# Substitutions at a nanobody interface with a Bacillaceae oligoribonuclease

The target is an oligoribonuclease from Bacillaceae, or possibly one domain of it: MSQRDSKDHVNKKEAAKKEPTYNKSELVTNANAAFNVSPEVVVGALNSFEKEIFTVDEVKSAINKFMKRKV

The starting binder is a nanobody (VHH): QVQLVESGGGLVQAGGSLRLSCAASGSISSVNLMGWYRQAPGKERELVAAITSSGRTFYADSVKGRFTISRDNAKNTVYLQMNSLKPEDTAVYYCNFGNLSYYGGPYSVSTYWGKGTPVTVSS

Predicted starting complex, target first:
């Protein structure tokens, strides 16, 4: 079994609580509309993570860190 | 496919300088992100600097003012000029390339990493 069933169990727990997740392609494609940044910024923000799916809050946090801290 | 070739790492005394280079070849779109990350033993890989195809730059706070990222679009090469080096800069430095292709729909994103080039800063 190469794939992690733990990710699937986390997703089932999230289904009970509604925390939608999105893949990188969706997030990069919608970078301007969703986050008011360029697609490249989303790529850069998410590059240090070893996962392919993210919540909106994770992406916003990563973008803030990538572009600028507290400005 | 994109291939990345890094060079320029090594051993240097604190206060010294190094210049890293990374050449990208292969299927390169006009919209891409080039950058440098580093990873010290026992630590997570962290962003050092990134530069967009239009020349916009981003820096980690720990290197701002000391490191300069630049790119040569004709050579598809990204550079990191590292000045005023500190022992804390000791890490393996990785070139990163994010290639963004658009085909009338969602972006196709392909991300590539170099093998890494070690940088050691001695006191």
């Amino acid at each position: 079994m190469s794939q992690r069933d733990s990710k699937d169990h986390v997703n089932k727990k999230e289904a009970a609580k509604k925390e939608p997740t999105y893949n990188k392609s969706e997030l990069v494609t919608n970078a301007n509309a969703a986050f008011n940044v360029s697609p490249e910024v989303v790529v850069g923000a998410l590059n240090s993570f070893e996962k392919e799916i993210f919540t909106v809050d994770e992406v916003k946090s990563a973008i803030n860190k990538f572009m600028k801290r507290k400005v | 496919q994109v291939q990345l070739v890094e060079s320029g790492g090594g051993l240097v005394q604190a206060g010294g300088s190094l210049r890293l280079s990374c050449a990208a070849s292969g299927s390169i779109s006009s919209v891409n992100l080039m950058g440098w990350y580093r990873q010290a033993p026992g630590k997570e890989r962290e962003l050092v600097a990134a530069i967009t195809s239009s020349g916009r730059t981003f820096y980690a706070d720990s290197v701002k003012g000391r490191f300069t990222i630049s790119r040569d679009n004709a050579k598809n090469t990204v550079y990191l000029q590292m000045n005023s080096l500190k022992p804390e800069d000791t890490a393996v430095y990785y070139c990163n390339f994010g290639n963004l292709s658009y085909y009338g729909g969602p972006y196709s994103v392909s991300t590539y990493w170099g093998k890494g080039t070690p940088v050691t800063v001695s006191s």

Residues are numbered sequentially along each chain, without an antibody numbering scheme. The site is largely helical. The binder's CDR3 covers target Val28, Thr29 and Pro39 and hydrogen bonds to target Asn47, while CDR1 meets target Glu40 and Val43. CDR2 lies against target Phe66 and Met67, just before the target's C-terminal tail.

All structures and changes in binding described here are computed by a model that evaluates predicted interfaces, and none is measured. Each variant is made from, and compared with, the current lead, meaning the best design up to that point.

## CDR3 and CDR2 against the helices

The first substitution is Tyr107 to Ser in CDR3. The tyrosine rests on target Val28, Thr29 and Pro39, and its backbone hydrogen bonds to target Ser25 and Thr29. Predicted affinity falls, and the starting design is retained. The variant cannot be placed reliably on the target, but serine is probably too small and polar to cover this mostly nonpolar patch.

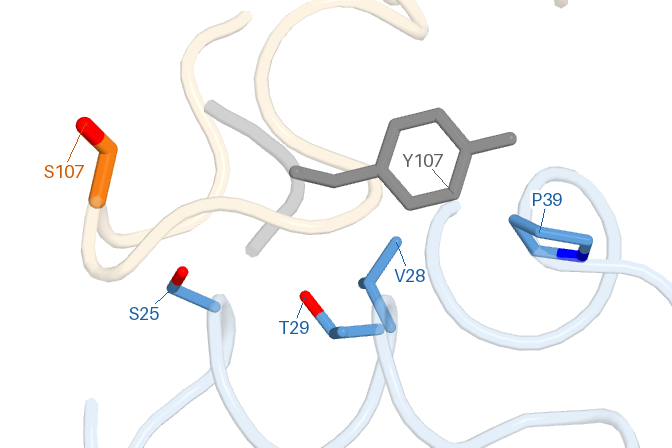
Tyr107 to Ser, overlaid on the earlier pose, with the old side chain in gray, the new one in orange and target Ser25, Val28, Thr29 and Pro39 in blue. Each close-up shows one of several predicted models, with close polar atoms joined by dashes; the text goes by what most predictions agree on, which may be fewer bonds.

In CDR2, Ala50 to Arg replaces a methyl group that sits against target Phe66. This variant scores below the current lead and is dropped. Its binding pose is uncertain, though a long, charged side chain plausibly finds neither room nor a partner beside the aromatic ring.

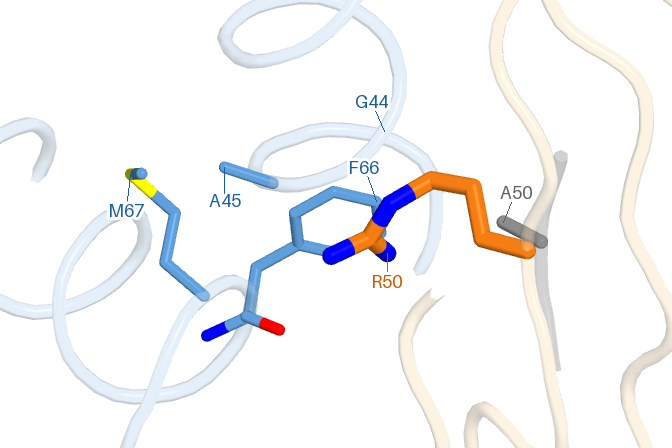
Ala50 to Arg, overlaid on the earlier pose, with target Gly44, Ala45, Phe66 and Met67.

## The central helix and its flanks

The next variant combines Leu33 to Met in CDR1, Tyr59 to Ala in CDR2 and Gly98 to Asn in CDR3. Leu33 contacts target Glu40 and Val43, whereas Tyr59 only grazes target Arg69 and Gly98 scarcely reaches target Val43. Predicted affinity rises sharply, and all three substitutions enter the current lead.

Met33 lies against target Glu40, Asn98 rests on target Val43, and Ala59 forms a backbone-to-backbone hydrogen bond with target Arg69. Binder Leu47 and Phe58 also gain contact with that arginine, and binder Thr57 pairs its backbone with that of target Val71. Binder Tyr37 loses its hydrogen bond to target Gly44, and binder Trp113 leaves target Asn47. Closer engagement of the tail and added bulk at position 98 may outweigh these losses, but no single substitution can be credited.

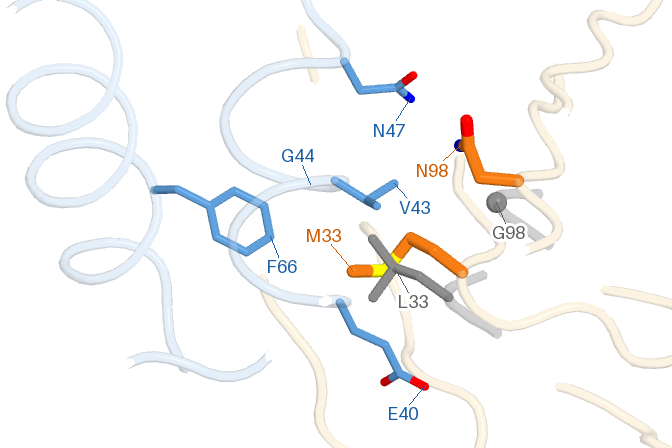
Leu33 to Met and Gly98 to Asn, with target Glu40, Val43, Gly44, Asn47 and Phe66.

Pro106 to Thr alters a CDR3 residue that brushes target Ser25 and Thr29. Predicted binding is improved, and the variant becomes the current lead. Threonine touches the same residues just as lightly, so the contacts do not explain the gain.

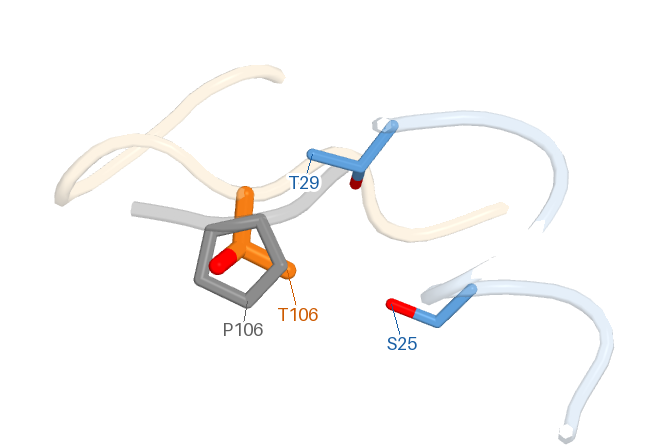
Pro106 to Thr, with target Ser25 and Thr29.

## The target's tail and the CDR3 rim

Ala59 to Ser adds a hydroxyl to the CDR2 residue whose backbone pairs with target Arg69. The result is a poorer predicted binder, so alanine stays. The backbone bond survives, while binder Lys64 loses contact with target Val71. A small polar side chain may suit the neighbourhood of this valine less well than one offering nonpolar surface.

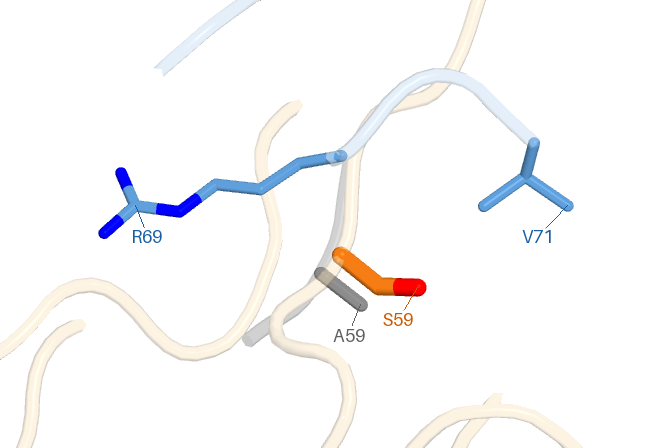
Ala59 to Ser, with target Arg69 and Val71.

Also in CDR2, Arg56 to Ser replaces a side chain lying close to target Lys70. The variant scores above the current lead and takes its place. Serine makes only glancing contact with the lysine, and the likely benefit is relief of repulsion between positive charges.

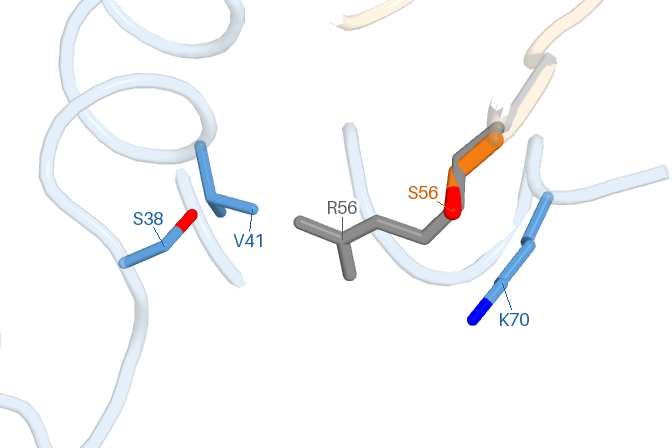
Arg56 to Ser, with target Ser38, Val41 and Lys70.

Gly105 to Ala adds a methyl group where CDR3 skims target Thr29. Predicted binding is essentially unchanged, and glycine is kept. Alanine is equally peripheral, which suggests that the methyl has little to engage.

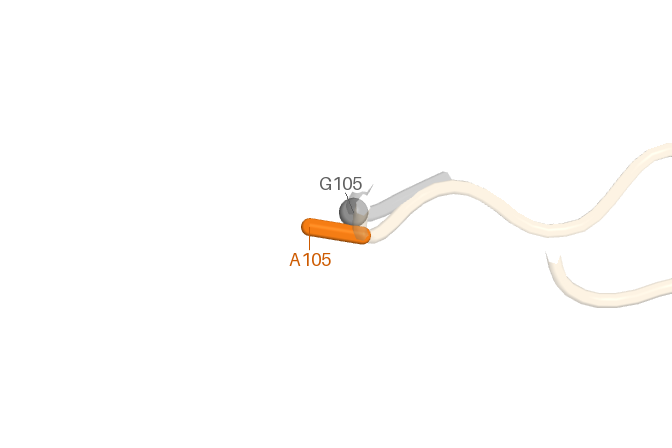
Gly105 to Ala, with no target residue near enough to be drawn.

Thr57 to Ser removes a methyl group from the CDR2 residue whose backbone bonds to target Val71. The two designs score about the same, and threonine remains. The bond persists, as expected of a main-chain interaction. Binder Arg45 gains a salt bridge to target Glu50, and binder Lys64 again parts from target Val71, so that loss need not by itself bring a net penalty.

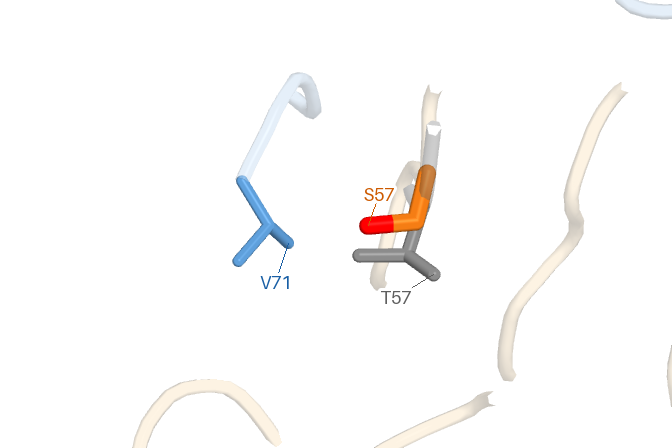
Thr57 to Ser, with target Val71.

Ser56 to Leu enlarges the CDR2 side chain at the fringe of target Lys70. Predicted affinity holds roughly steady, leaving serine in place. Leucine does settle against the lysine, but without evident benefit. Since two quite different neutral residues perform alike, avoiding positive charge seems to matter more here than adding contact.

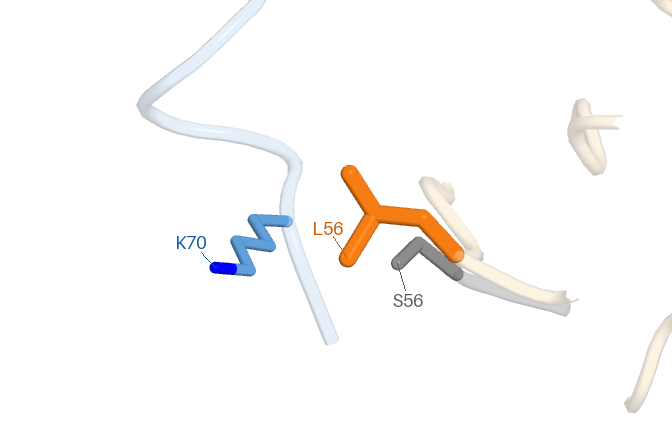
Ser56 to Leu, with target Lys70.

In CDR3, Thr106 to Arg revisits the position that lightly touches target Ser25 and Thr29. The variant scores about level with the current lead and is not adopted. Arginine extends to target Asn23 and Glu26 as well, but all its contacts are faint and no salt bridge forms. The earlier gain at this position may therefore reflect release from proline's backbone constraint.

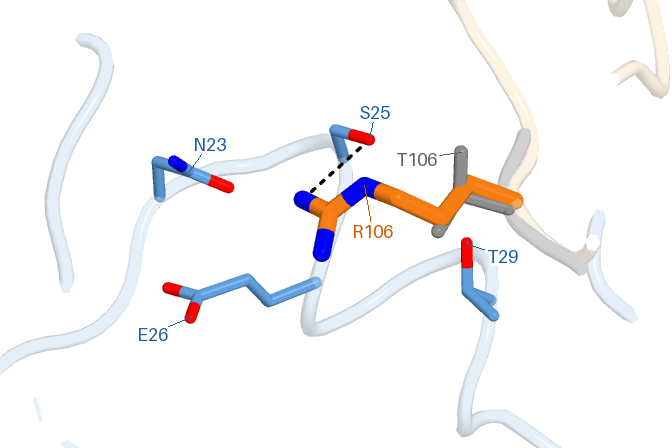
Thr106 to Arg, with target Asn23, Ser25, Glu26 and Thr29.

## CDR3 along the central helix

Leu100 to Ile moves the branch point of a side chain that rests on target Pro39 and Val43. There is no appreciable change in predicted binding, and leucine is retained. Isoleucine contacts target Glu40 and Val43. Elsewhere, binder Thr106 meets target Thr29, binder Val109 meets target Lys24, and binder Arg45 forms a salt bridge with target Glu50. Either aliphatic residue apparently covers this spot adequately, and the added contacts bring no net advantage.

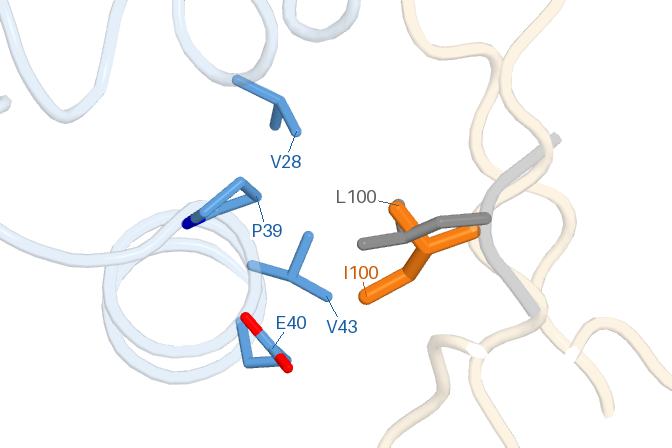
Leu100 to Ile, with target Val28, Pro39, Glu40 and Val43.

At the base of CDR3, Asn96 to Arg replaces an amide that hydrogen bonds to target Asn47. Predicted affinity falls steeply, and the substitution is rejected. No dependable pose emerges. Arginine is probably too long to reproduce the pairing of amides, and it may force a charge into a confined space.

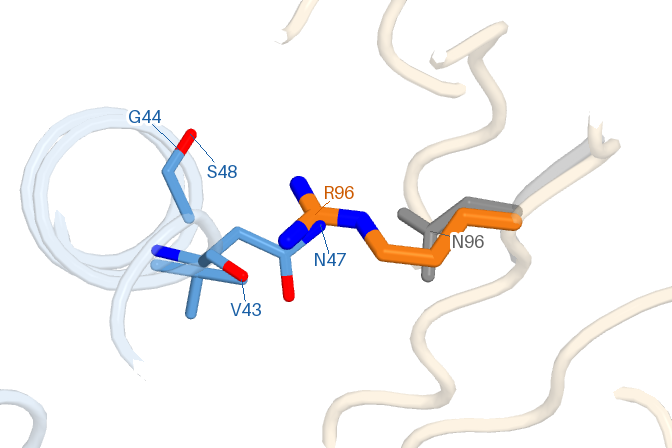
Asn96 to Arg, overlaid on the earlier pose, with target Val43, Gly44, Asn47 and Ser48.

## CDR2 and the surrounding loops

Ala59 to Tyr restores the starting residue at the position whose backbone bonds to target Arg69. Predicted binding is about the same, and the current lead keeps alanine. Tyrosine preserves the bond and also leans on target Val71. The pairing thus does not require alanine, which suggests that the earlier triple substitution owed more to position 33, position 98 or both.

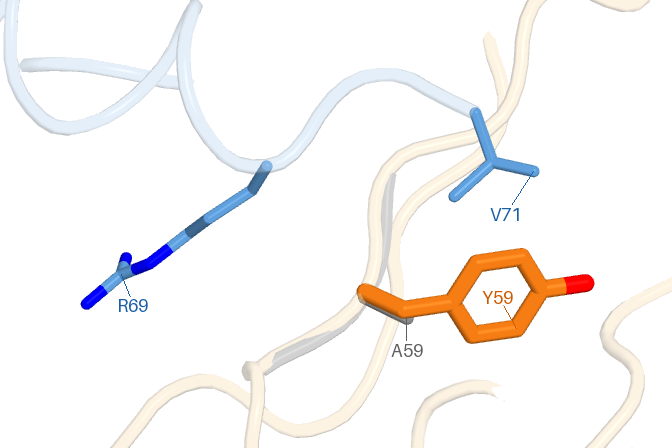
Ala59 to Tyr, with target Arg69 and Val71.

Thr57 to Gln and Phe58 to Val in CDR2 are next combined with Asn96 to Ala in CDR3. Thr57 pairs with the backbone of target Val71, Phe58 lies among target Phe66, Met67, Arg69 and Lys70, and Asn96 bonds to target Asn47. The variant scores far below the current lead and is discarded. It has no trustworthy pose, and the substitutions cannot be separated. Losing the ring at 58 and the amide at 96 are both plausible causes.

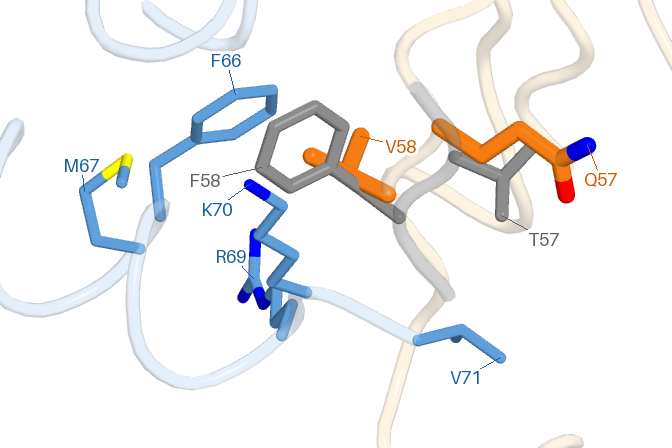
Phe58 to Val and Thr57 to Gln, overlaid on the earlier pose, with target Phe66, Met67, Arg69, Lys70 and Val71.

Another variant spans all three loops, with Asn32 to Tyr, Phe58 to Met and Thr106 to Ile. Asn32 contacts target Glu40, Phe58 bridges the target's last helix and tail, and Thr106 grazes target Ser25 and Thr29. Predicted binding is greatly reduced, and the current lead stands. Tyr32 and Ile106 keep their predecessors' contacts, while Met58 retains target Phe66, Arg69 and Lys70 but loses target Met67. A flexible chain may replace the flat ring poorly, although the other substitutions could share responsibility.

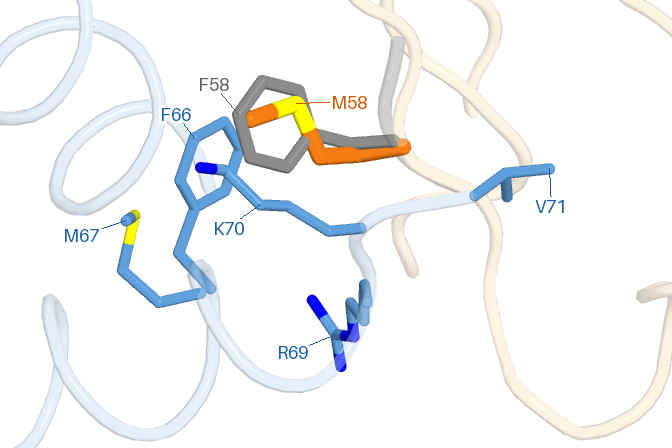
Phe58 to Met, with target Phe66, Met67, Arg69, Lys70 and Val71.

Met33 to Leu, Ser56 to Arg and Ala59 to Tyr together restore starting residues in CDR1 and CDR2. In the current lead, Met33 contacts target Glu40, Gly44 and Phe66, Ser56 skims target Lys70, and Ala59 bonds to the backbone of target Arg69. This is a much poorer predicted binder, and it is set aside.

Leu33 rests only on target Val43, Arg56 brushes target Val41 and Met67, and Tyr59 has no consistent contact. Binder Thr52 also loses target Glu40. Because tyrosine at 59 is tolerated alone, the likelier causes are the restored charge and the loss of methionine's reach, though position 33 is never tested in isolation.

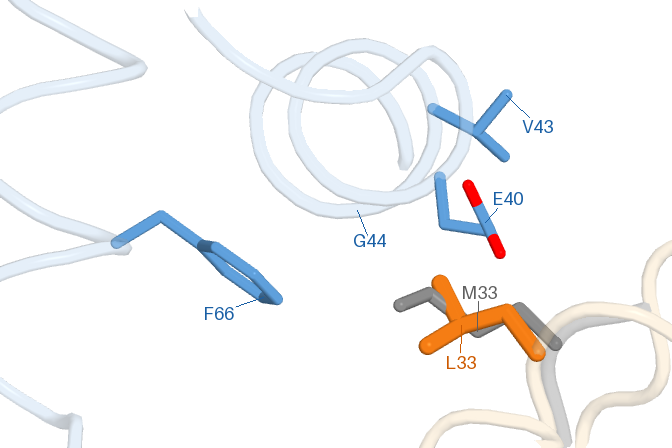
Met33 to Leu, with target Glu40, Val43, Gly44 and Phe66.

## The interface as a whole

The best design carries Leu33 to Met, Arg56 to Ser, Tyr59 to Ala, Gly98 to Asn and Pro106 to Thr. It scores far above the starting design, and its interface is predicted with confidence.

Its sequence is: QVQLVESGGGLVQAGGSLRLSCAASGSISSVNMMGWYRQAPGKERELVAAITSSGSTFAADSVKGRFTISRDNAKNTVYLQMNSLKPEDTAVYYCNFNNLSYYGGTYSVSTYWGKGTPVTVSS

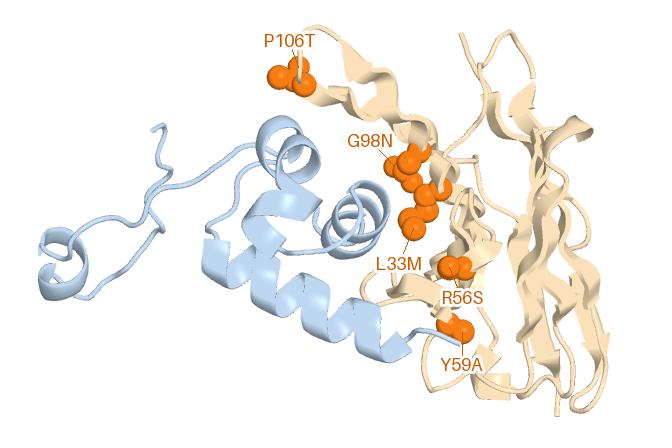
The final complex, with the target in pale blue, the binder in pale orange and the side chains that differ from the start as orange spheres.

The predictions favor a binder with an aromatic residue toward each end of the site: Tyr107 over target Val28, Thr29 and Pro39, and probably Phe58 against target Phe66 and Met67. Between them, they favor a compact amide at 96 for target Asn47, an aliphatic residue at 100, and alanine over arginine at 50. Met33 and Asn98 appear to suit the central helix, although their support comes only from combined substitutions.

Along the target's basic tail, the modelled interface uses backbone hydrogen bonds from binder positions 57 and 59. Threonine or serine serves at 57, alanine or tyrosine at 59, and a neutral residue at 56. The rim at binder positions 105 and 106 is permissive, apart from proline at 106. The predictions argue against arginine at 50, 56 or 96, serine at 59 or 107 and, less directly, removal of the ring at 58.